# A helical minibinder against a Tenacibaculum YEATS protein

A tryptophan on a β-strand offers its broad indole ring at the binding site of the target, a YEATS family protein from Tenacibaculum. Around it lie aromatic loops, small hydrophobic side chains and several lysines.

Target sequence: MNSRVKTYDIKVRDSIFSPNKKGVNKELIAHYKKNTSRSSKTLYKVYLFIEGKDLPFIKKVKYTLHKTFRNPVKTIERKSDNTNCSLVIWTWGLFNIKVELEDINGEIIHMNHYLNYGSEVKTKGVNWISTT

Starting binder, 74 residues: QSLADLFEFEEAVKDYSPESRAHLRRLAREALRRIRESGGDPDVEEEAMDDFFLALFKYAQENNLDITKFFGFQ

Co-folded model of the target and the binder:
Amino acid sequence: MNSRVKTYDIKVRDSIFSPNKKGVNKELIAHYKKNTSRSSKTLYKVYLFIEGKDLPFIKKVKYTLHKTFRNPVKTIERKSDNTNCSLVIWTWGLFNIKVELEDINGEIIHMNHYLNYGSEVKTKGVNWISTT
Amino acid sequence: QSLADLFEFEEAVKDYSPESRAHLRRLAREALRRIRESGGDPDVEEEAMDDFFLALFKYAQENNLDITKFFGFQ
């Protein structure tokens, strides 16, 4: 396909709120401070997913996280119970995520997504919930 | 995603004390039991994994364990 042909209507997003939850949809946060560290870390449960009109044409998504993750390459198949290829990670950082969409014909579309915690996190309504 | 994370568990905790490893294994086994009994229900799986990580974070805080091995950041 080339520049005058429609590309897929697919976006990569991330959020601290589930894109699939029907009921109460709260963020999960953990505060962690190692005994020898001067500062605590805030760990967020982050949903990484795809959305758009062309989801039905996607077979699977490969997310490549920051190299410091123990197993940074995560492949999520599109299924009836996960149609947006949602992946949960716990993280405290911001980093680029390489994304490879495989369509139903086996063609690969390359994208990049910089983690932003849904950006709406910066607005009113985000609460600190400590589990420590 | 979720079950694969539990399979990586043994490598992540290999340097913890035997007592800590045993405790964290009990937490992991409970999460796996819940998922298995549900027949792999994705809502139950997510809830089980949430409970596992929150319990892990709490235990690690109380026992001064380094959990950065679970996330890759130092």
């Amino acid at each position: 396909m080339n520049s005058r042909v429609k590309t897929y209507d697919i976006k990569v997003r991330d959020s601290i709120f589930s894109p699939n939850k029907k009921g109460v949809n709260k963020e999960l946060i953990a505060h962690y401070k190692k005994n020898t560290s001067r500062s605590s870390k805030t760990l967020y449960k982050v949903y990484l997913f795809i959305e758009g009109k062309d989801l039905p044409f996607i077979k699977k998504v490969k997310y490549t996280l920051h190299k410091t993750f123990r197993n940074p390459v995560k492949t999520i198949e599109r299924k009836s119970d996960n149609t947006n290829c949602s992946l949960v990670i716990w993280t405290w950082g911001l980093f680029n995520i390489k994304v490879e969409l495989e369509d139903i014909n086996g063609e690969i579309i390359h994208m990049n997504h910089y983690l932003n915690y849904g950006s709406e996190v910066k607005t009113k309504g985000v609460n600190w919930i400590s589990t420590t | 995603q979720s079950l694969a994370d539990l399979f990586e568990f043994e490598e992540a905790v290999k340097d913890y004390s035997p007592e800590s490893r045993a405790h964290l294994r009990r937490l992991a086994r409970e999460a796996l039991r819940r998922i298995r009994e549900s027949g792999g229900d994705p809502d139950v799986e997510e809830e089980a994994m949430d409970d596992f990580f929150l319990a892990l974070f709490k235990y690690a805080q109380e026992n001064n364990l380094d959990i950065t091995k679970f996330f890759g950041f130092q």

Nothing here is measured: the structures are modelled, and each effect on binding is a computed judgement of the predicted interface.

At the start, binder helix 3 lies across the target's strands, with F53 and F57 against that tryptophan, target W90, and with E46 and D50 paired with target K45. The binder's C-terminal loop, or tail, reaches the aromatic loops. Each candidate is made from the baseline, the best design so far, and its replacements carry forward only if it becomes the new baseline. Replacements are always in the binder.

## The tail and the adjoining half of helix 3

Candidate 1 is D66→G/F73→I, both in the tail. D66 forms a salt bridge with target K34, and F73 sits among target H66, W92, G93 and F95. The pair is predicted to be strongly deleterious. The binder no longer has a reliable placement, so there are no new contacts to read. Losing a charge pair while loosening the backbone may contribute, but neither replacement is isolated.

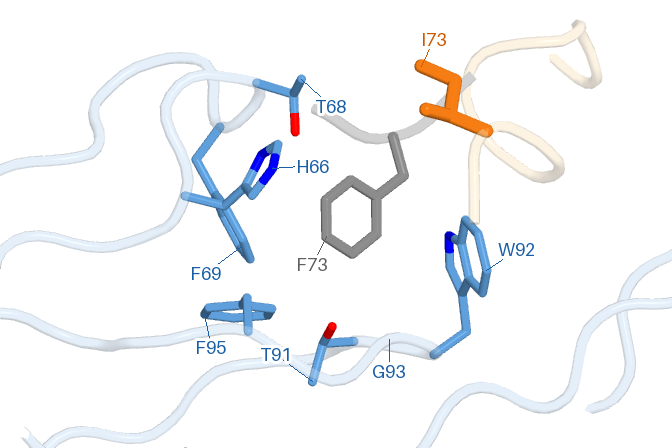
F73→I overlaid on the baseline pose near target H66, W92 and F95, with the old side chain gray, the new one orange and target residues blue. Each close-up shows one of several predicted models, with close polar atoms joined by dashes; the text goes by what most predictions agree on, which may be fewer bonds.

Candidate 2, K58→Y/K69→D/G72→K, alters residues at the margins: K58 grazes target T131, K69 target R70, and G72 target T68 and F69. It is expected to hurt badly, and its docking is uncertain. Such faint original contacts do not explain a loss this large.

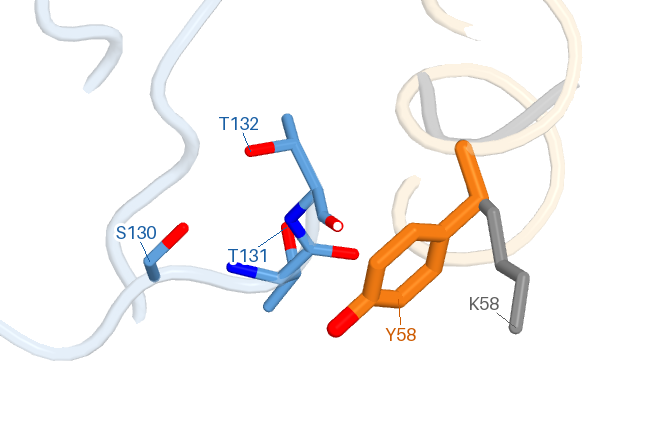
K58→Y on the baseline pose, beside target S130, T131 and T132.

Candidate 3 makes L54→R/K58→Q/G72→S. L54 rests against target L28 from helix 3, while the other two only skim the surface. The set is predicted to be highly deleterious, with no dependable complex. Arginine may bring charge into a hydrophobic contact, or the tail may need glycine's backbone freedom at position 72.

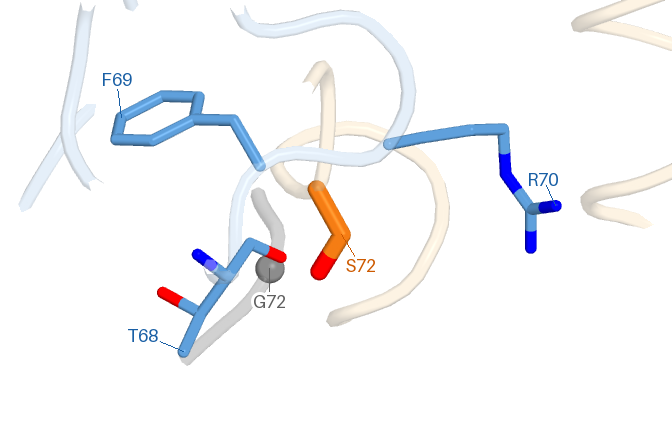
G72→S on the baseline pose, near target T68, F69 and R70.

## Helix 3 over the strand tryptophan

Candidate 4 is F57→L alone, replacing a ring that touches target A30, L43 and W90. This is predicted to be neutral, and the baseline stands. Leucine keeps only the contact with target L43, which suggests that the ring's extra reach is dispensable.

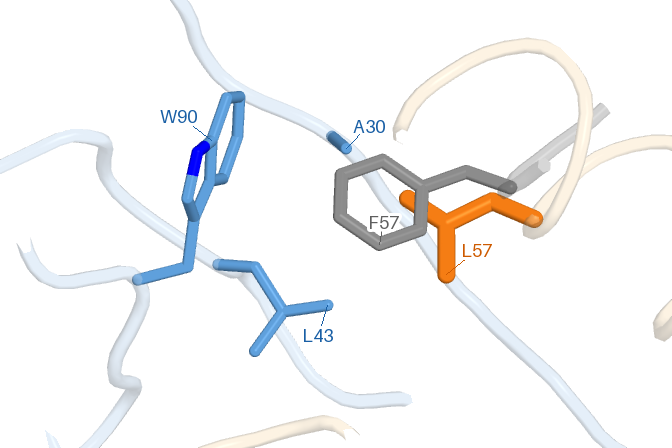
F57→L with target A30, L43 and W90.

Candidate 5, F53→Y/F57→I, changes both helix 3 rings that meet target W90. It is expected to help and becomes the baseline. Y53 stays on target W90, I57 contacts target A30 and L43, and binder L54 now reaches the tryptophan too. A smaller side chain at 57 may let the helix settle differently, although leucine there brings no predicted gain, and the share due to tyrosine is unknown.

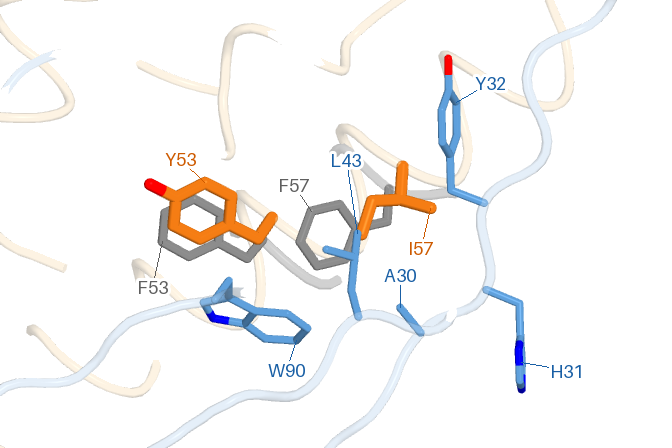
F53→Y/F57→I with target A30, Y32, L43 and W90.

## Polar contacts along helix 3 and the tail

Candidate 6 combines D50→L/A60→R/F73→L. D50 pairs with target K45, and A60 lies against target Y32. In this baseline F73 touches target H66, F69, F95 and I129, with a backbone hydrogen bond to target T68. The combination is expected to hurt greatly, and no trustworthy pose emerges. Removing an acid beside a lysine is one plausible cause, and crowding at position 60 is another.

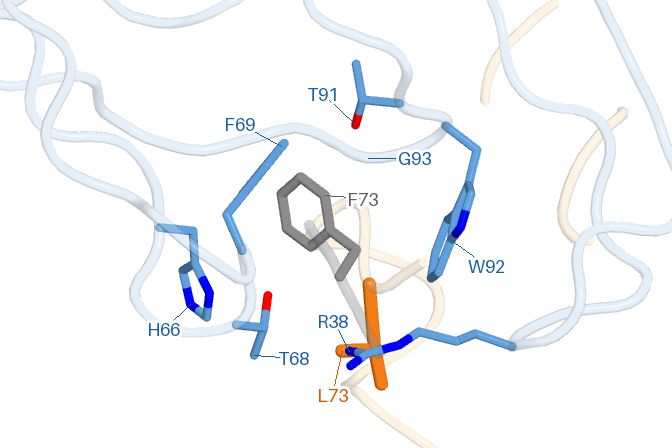
F73→L with target H66, T68, F69 and W92.

Candidate 7 is Q61→L/D66→M/Q74→M. Q61, at the end of helix 3, lies against target K33 and hydrogen-bonds to its backbone. D66 bridges to target K34, and Q74 brushes target T68. These replacements are predicted to be severely deleterious. The binding geometry is unresolved, but hydrophobic side chains cannot reproduce those polar bonds, which may account for the loss.

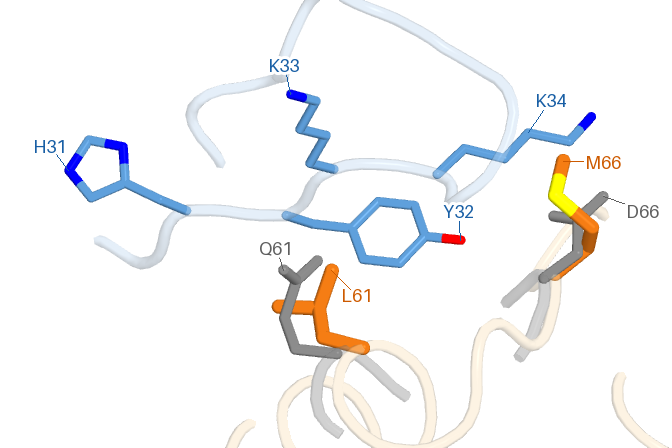
Q61→L/D66→M on the baseline pose, along target H31, Y32, K33 and K34.

Candidate 8 changes only the glutamine bonded to target K33, with Q61→W. It is expected to hurt substantially and leaves the binder without a convincing position. The likely trouble is a bulky, rigid ring at a polar edge, perhaps compounded by the missing hydrogen bond.

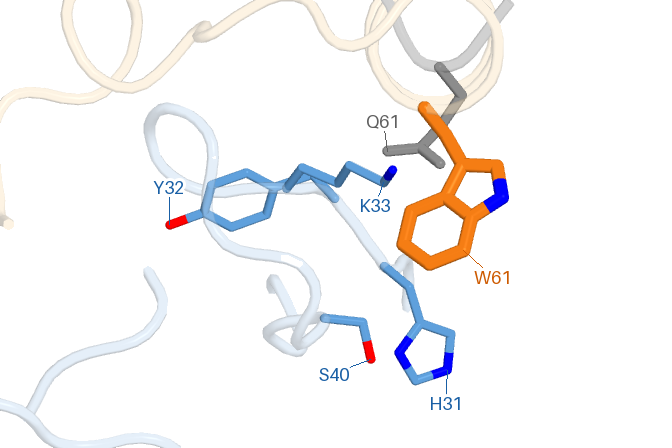
Q61→W near target H31, Y32, K33 and S40.

Candidate 9 carries E46→K/D66→E. E46, on helix 3, forms salt bridges with target K21 and K45 and a hydrogen bond with target Y47, while D66 pairs with target K34. The result is predicted to be strongly deleterious, with no settled pose. A lysine facing lysines suggests repulsion, though the longer acid at 66 may also matter.

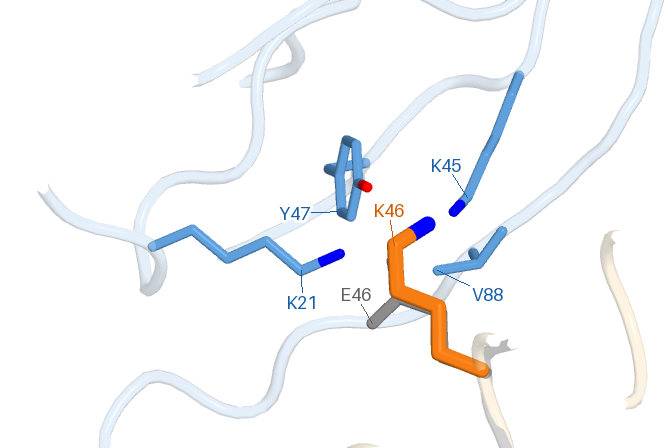
E46→K on the baseline pose, facing target K21, K45 and Y47.

Candidate 10, E46→L, replaces just that partner of target K21, K45 and Y47. This too is expected to hurt badly, and the complex cannot be placed with confidence. Leucine adds no positive charge, so losing the carboxylate's interactions appears sufficient, an explanation that fits both replacements at this position.

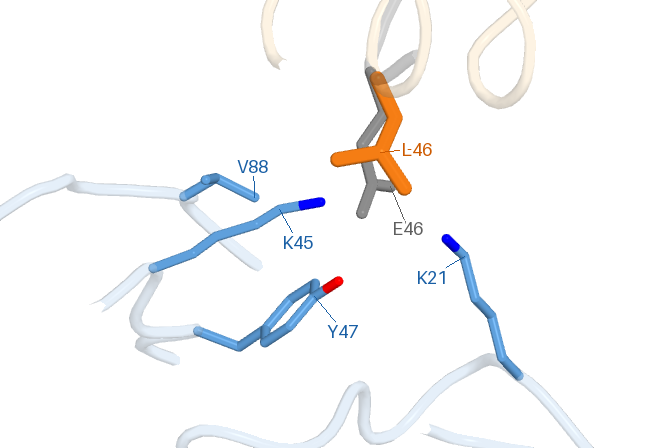
E46→L on the baseline pose, with target K21, K45, Y47 and V88.

## The ends of helix 3 and the aromatic loops

Candidate 11 is P42→Y, at the start of helix 3, where proline touches target D81. It is predicted to be beneficial and is adopted as the baseline. Y42 lies against target D81 and N82, makes a backbone hydrogen bond with that aspartate, and hydrogen-bonds to target S86. Tyrosine probably suits this polar loop because it supplies both a packing surface and a hydroxyl.

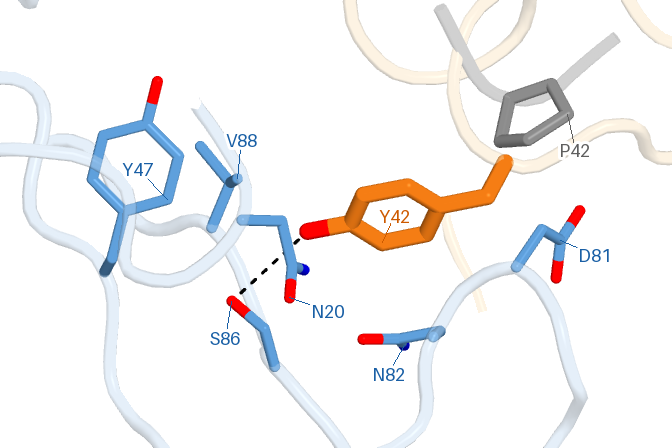
P42→Y among target D81, N82 and S86.

Candidate 12 makes D41→S/Q61→R/F73→G. D41, just before helix 3, grazes target D81, and Q61 bonds to the backbone of target K33. F73 contacts target H66, G93 and F95, with backbone hydrogen bonds to target T68 and W92. Together the replacements are expected to help, and all three enter the baseline.

S41 remains marginal, R61 lies against target T131, and G73 keeps the backbone bond to target T68. Elsewhere, binder A4 gains a backbone hydrogen bond with target N71, Y42 adds packing against target S86, and Q74 meets target H66, while I57 leaves target A30 and L43. Such scattered changes suggest that the binder reseats itself, and no single replacement can take the credit. The ring at 73, well surrounded as it looks, is dispensable in this combination.

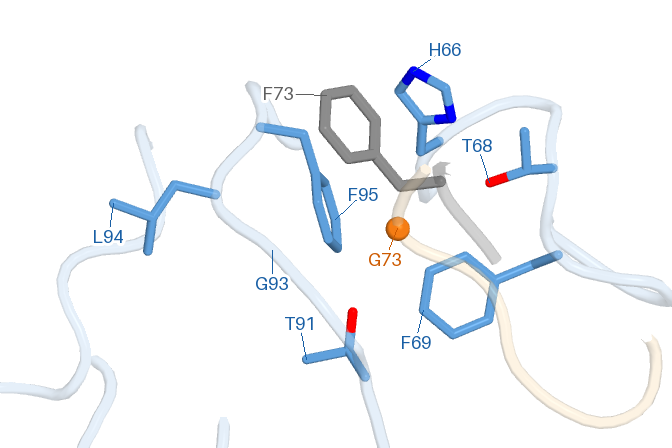
F73→G with target H66, T68, G93 and F95.

Candidate 13 is D66→G/F71→W. D66 still pairs with target K34, and the tail's F71 nestles against target L43, W90 and W92. The pair is predicted to be very deleterious and yields no credible arrangement. Tryptophan may be too large for that niche, but D66→G also occurs in candidate 1 and could be responsible.

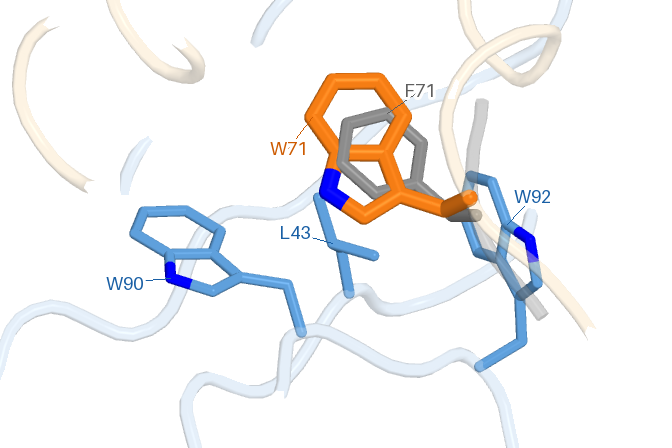
F71→W on the baseline pose, against target L43, W90 and W92.

## Helix 1 and the rim of the site

Candidate 14 brings Q1→M/A12→V. The N-terminal Q1 touches target K74 and I76, and A12 in helix 1 touches target R70. The effect is predicted to be neutral, so neither is kept. V12 holds the same contact, while M1 has no stable partner. Binder A4 and E8 lose target N71, and Q74 trades packing on target H66 for a backbone hydrogen bond. A new bond between the backbones of binder G73 and target G93 may offset the losses.

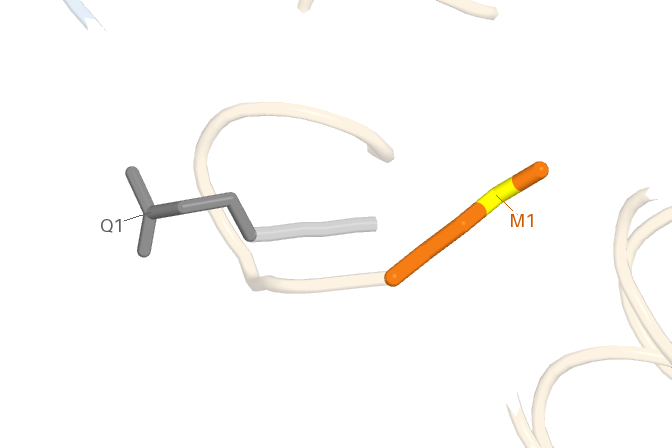
Q1→M, with the old binder laid onto the new pose and no target residue close enough to draw.

Candidate 15, S2→F, changes a helix 1 residue with no lasting target contact. It is expected to make no real difference. The phenylalanine finds no partner either, which probably explains the result. Binder M49 gains contact with target V88 as E8 loses target N71.

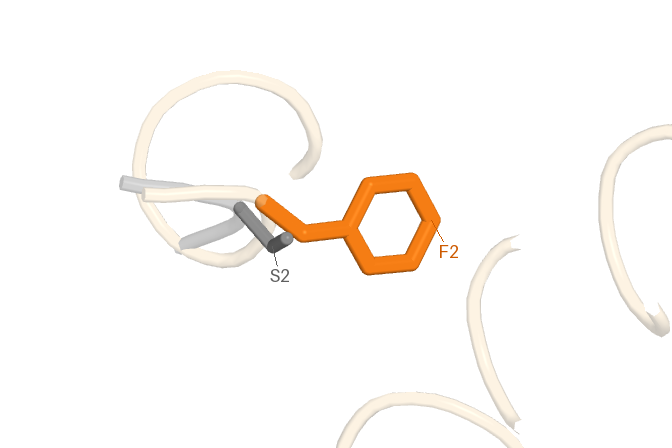
S2→F, with no target residue near enough to show.

Candidate 16 is A4→G/A12→P/D66→E. A4 has the backbone bond to target N71, A12 meets target R70, and D66 bridges to target K34. The set is expected to hurt severely, and no reliable binding mode remains. Glycine and proline both tend to destabilize helices, so helix 1 may suffer, although position 66 again complicates the reading.

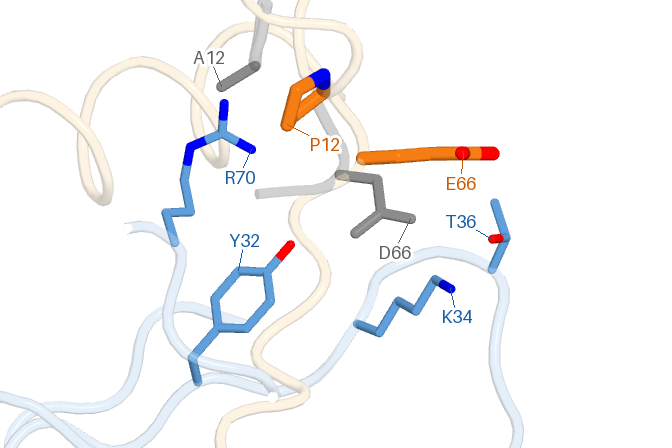
A12→P/D66→E on the baseline pose, with target Y32, K34, T36 and R70.

Candidate 17 makes E8→D/S20→H/E37→A. E8 lies against target N71, while S20 and E37, in helix 2, make no consistent contact. This is predicted to be neutral. The shorter D8 only grazes target R70 and N71. Binder Q1 loses target K74, A4 its bond to target N71, and Q74 its packing on target H66, so these contacts seem to contribute little.

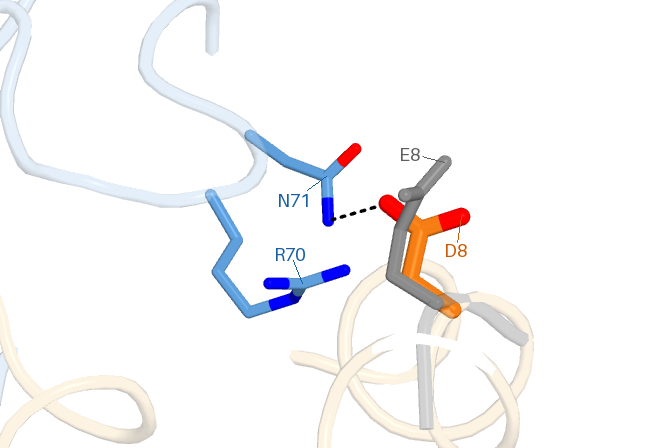
E8→D beside target R70 and N71.

Candidate 18, Q1→Y/I67→F, replaces the glutamine on target K74 and I76 and a tail isoleucine on target Y32. It is expected neither to help nor to hurt. Y1 makes no persistent contact, whereas F67 spans target Y32 and W92. Binder E8 gains target R70 and a hydrogen bond to the backbone of target N71, while A4 loses its bond there and Q74 its packing on target H66. The gains and losses may cancel.

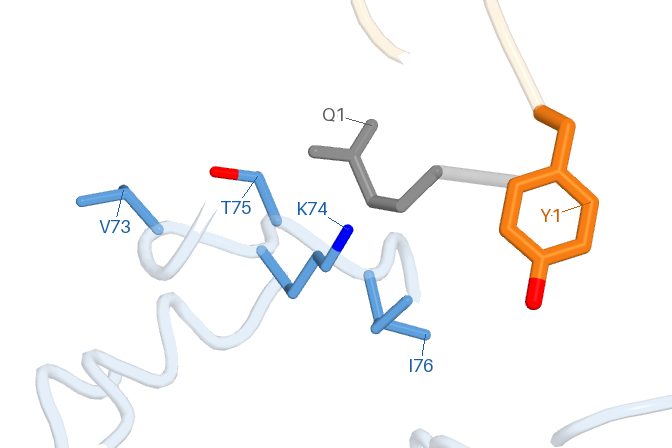
Q1→Y near target V73, K74, T75 and I76.

Candidate 19 is Q1→L/E8→V, where Q1 touches target K74 and I76 and E8 touches target N71. The pair is predicted to be neutral, leaving the baseline unchanged. L1 disengages, V8 rests on target R70, and binder A4 loses its bond to target N71. This rim appears to accept several kinds of side chain.

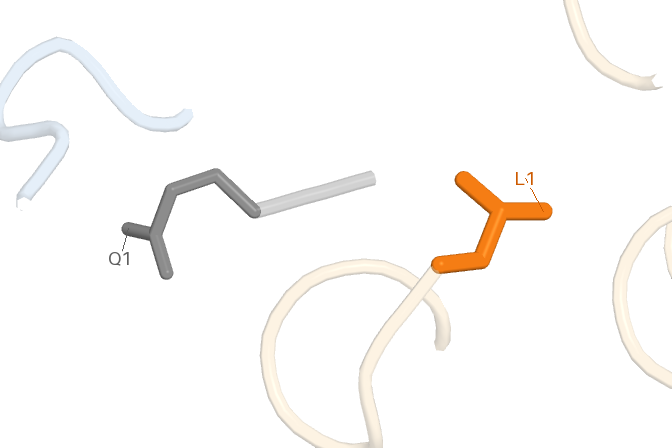
Q1→L, with the old binder laid onto the new pose and no target residue within drawing range.

## The whole interface

The best design is candidate 12, which carries D41→S/P42→Y/F53→Y/F57→I/Q61→R/F73→G. Its interface is modelled with confidence, and it is predicted to bind far better than the start.

Final sequence: QSLADLFEFEEAVKDYSPESRAHLRRLAREALRRIRESGGSYDVEEEAMDDFYLALIKYARENNLDITKFFGGQ

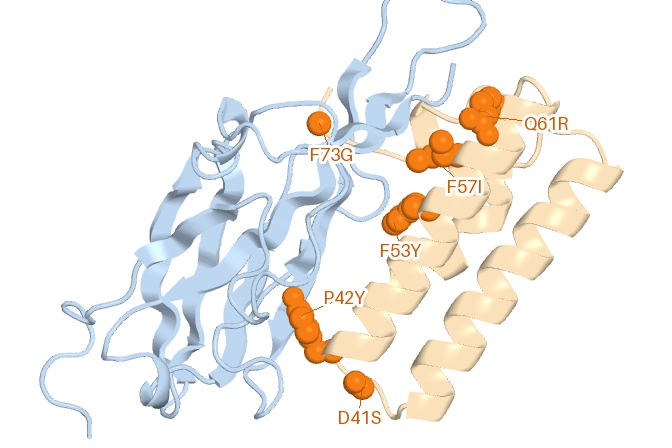
The final complex, with the target pale blue, the binder pale orange and side chains that differ from the start as orange spheres.

The predictions favor a binder that covers target W90 with hydrophobic side chains and meets the nearby lysines with acids. Binder Y53, L54 and F71 surround the tryptophan, and a medium aliphatic residue suffices at 57. Glutamate at 46, facing target K21, K45 and Y47, is the clearest requirement, and tyrosine at 42, against target D81, N82 and S86, is the only gain traced to a single replacement. The acids at binder 50 and 66 also look worth keeping: every candidate that alters either is expected to hurt greatly, though always alongside other replacements.

The predictions disfavor leucine at 46, probably lysine there too, and tryptophan at 61, whereas arginine at 61 and glycine at 73 fare well together with serine at 41. On the weaker evidence of combined replacements, they also argue against charge at 54, a larger ring at 71, replacing G72 and putting helix breakers in helix 1. Larger hydrophobic side chains at binder positions 1 and 2 find no steady partner and bring no predicted gain.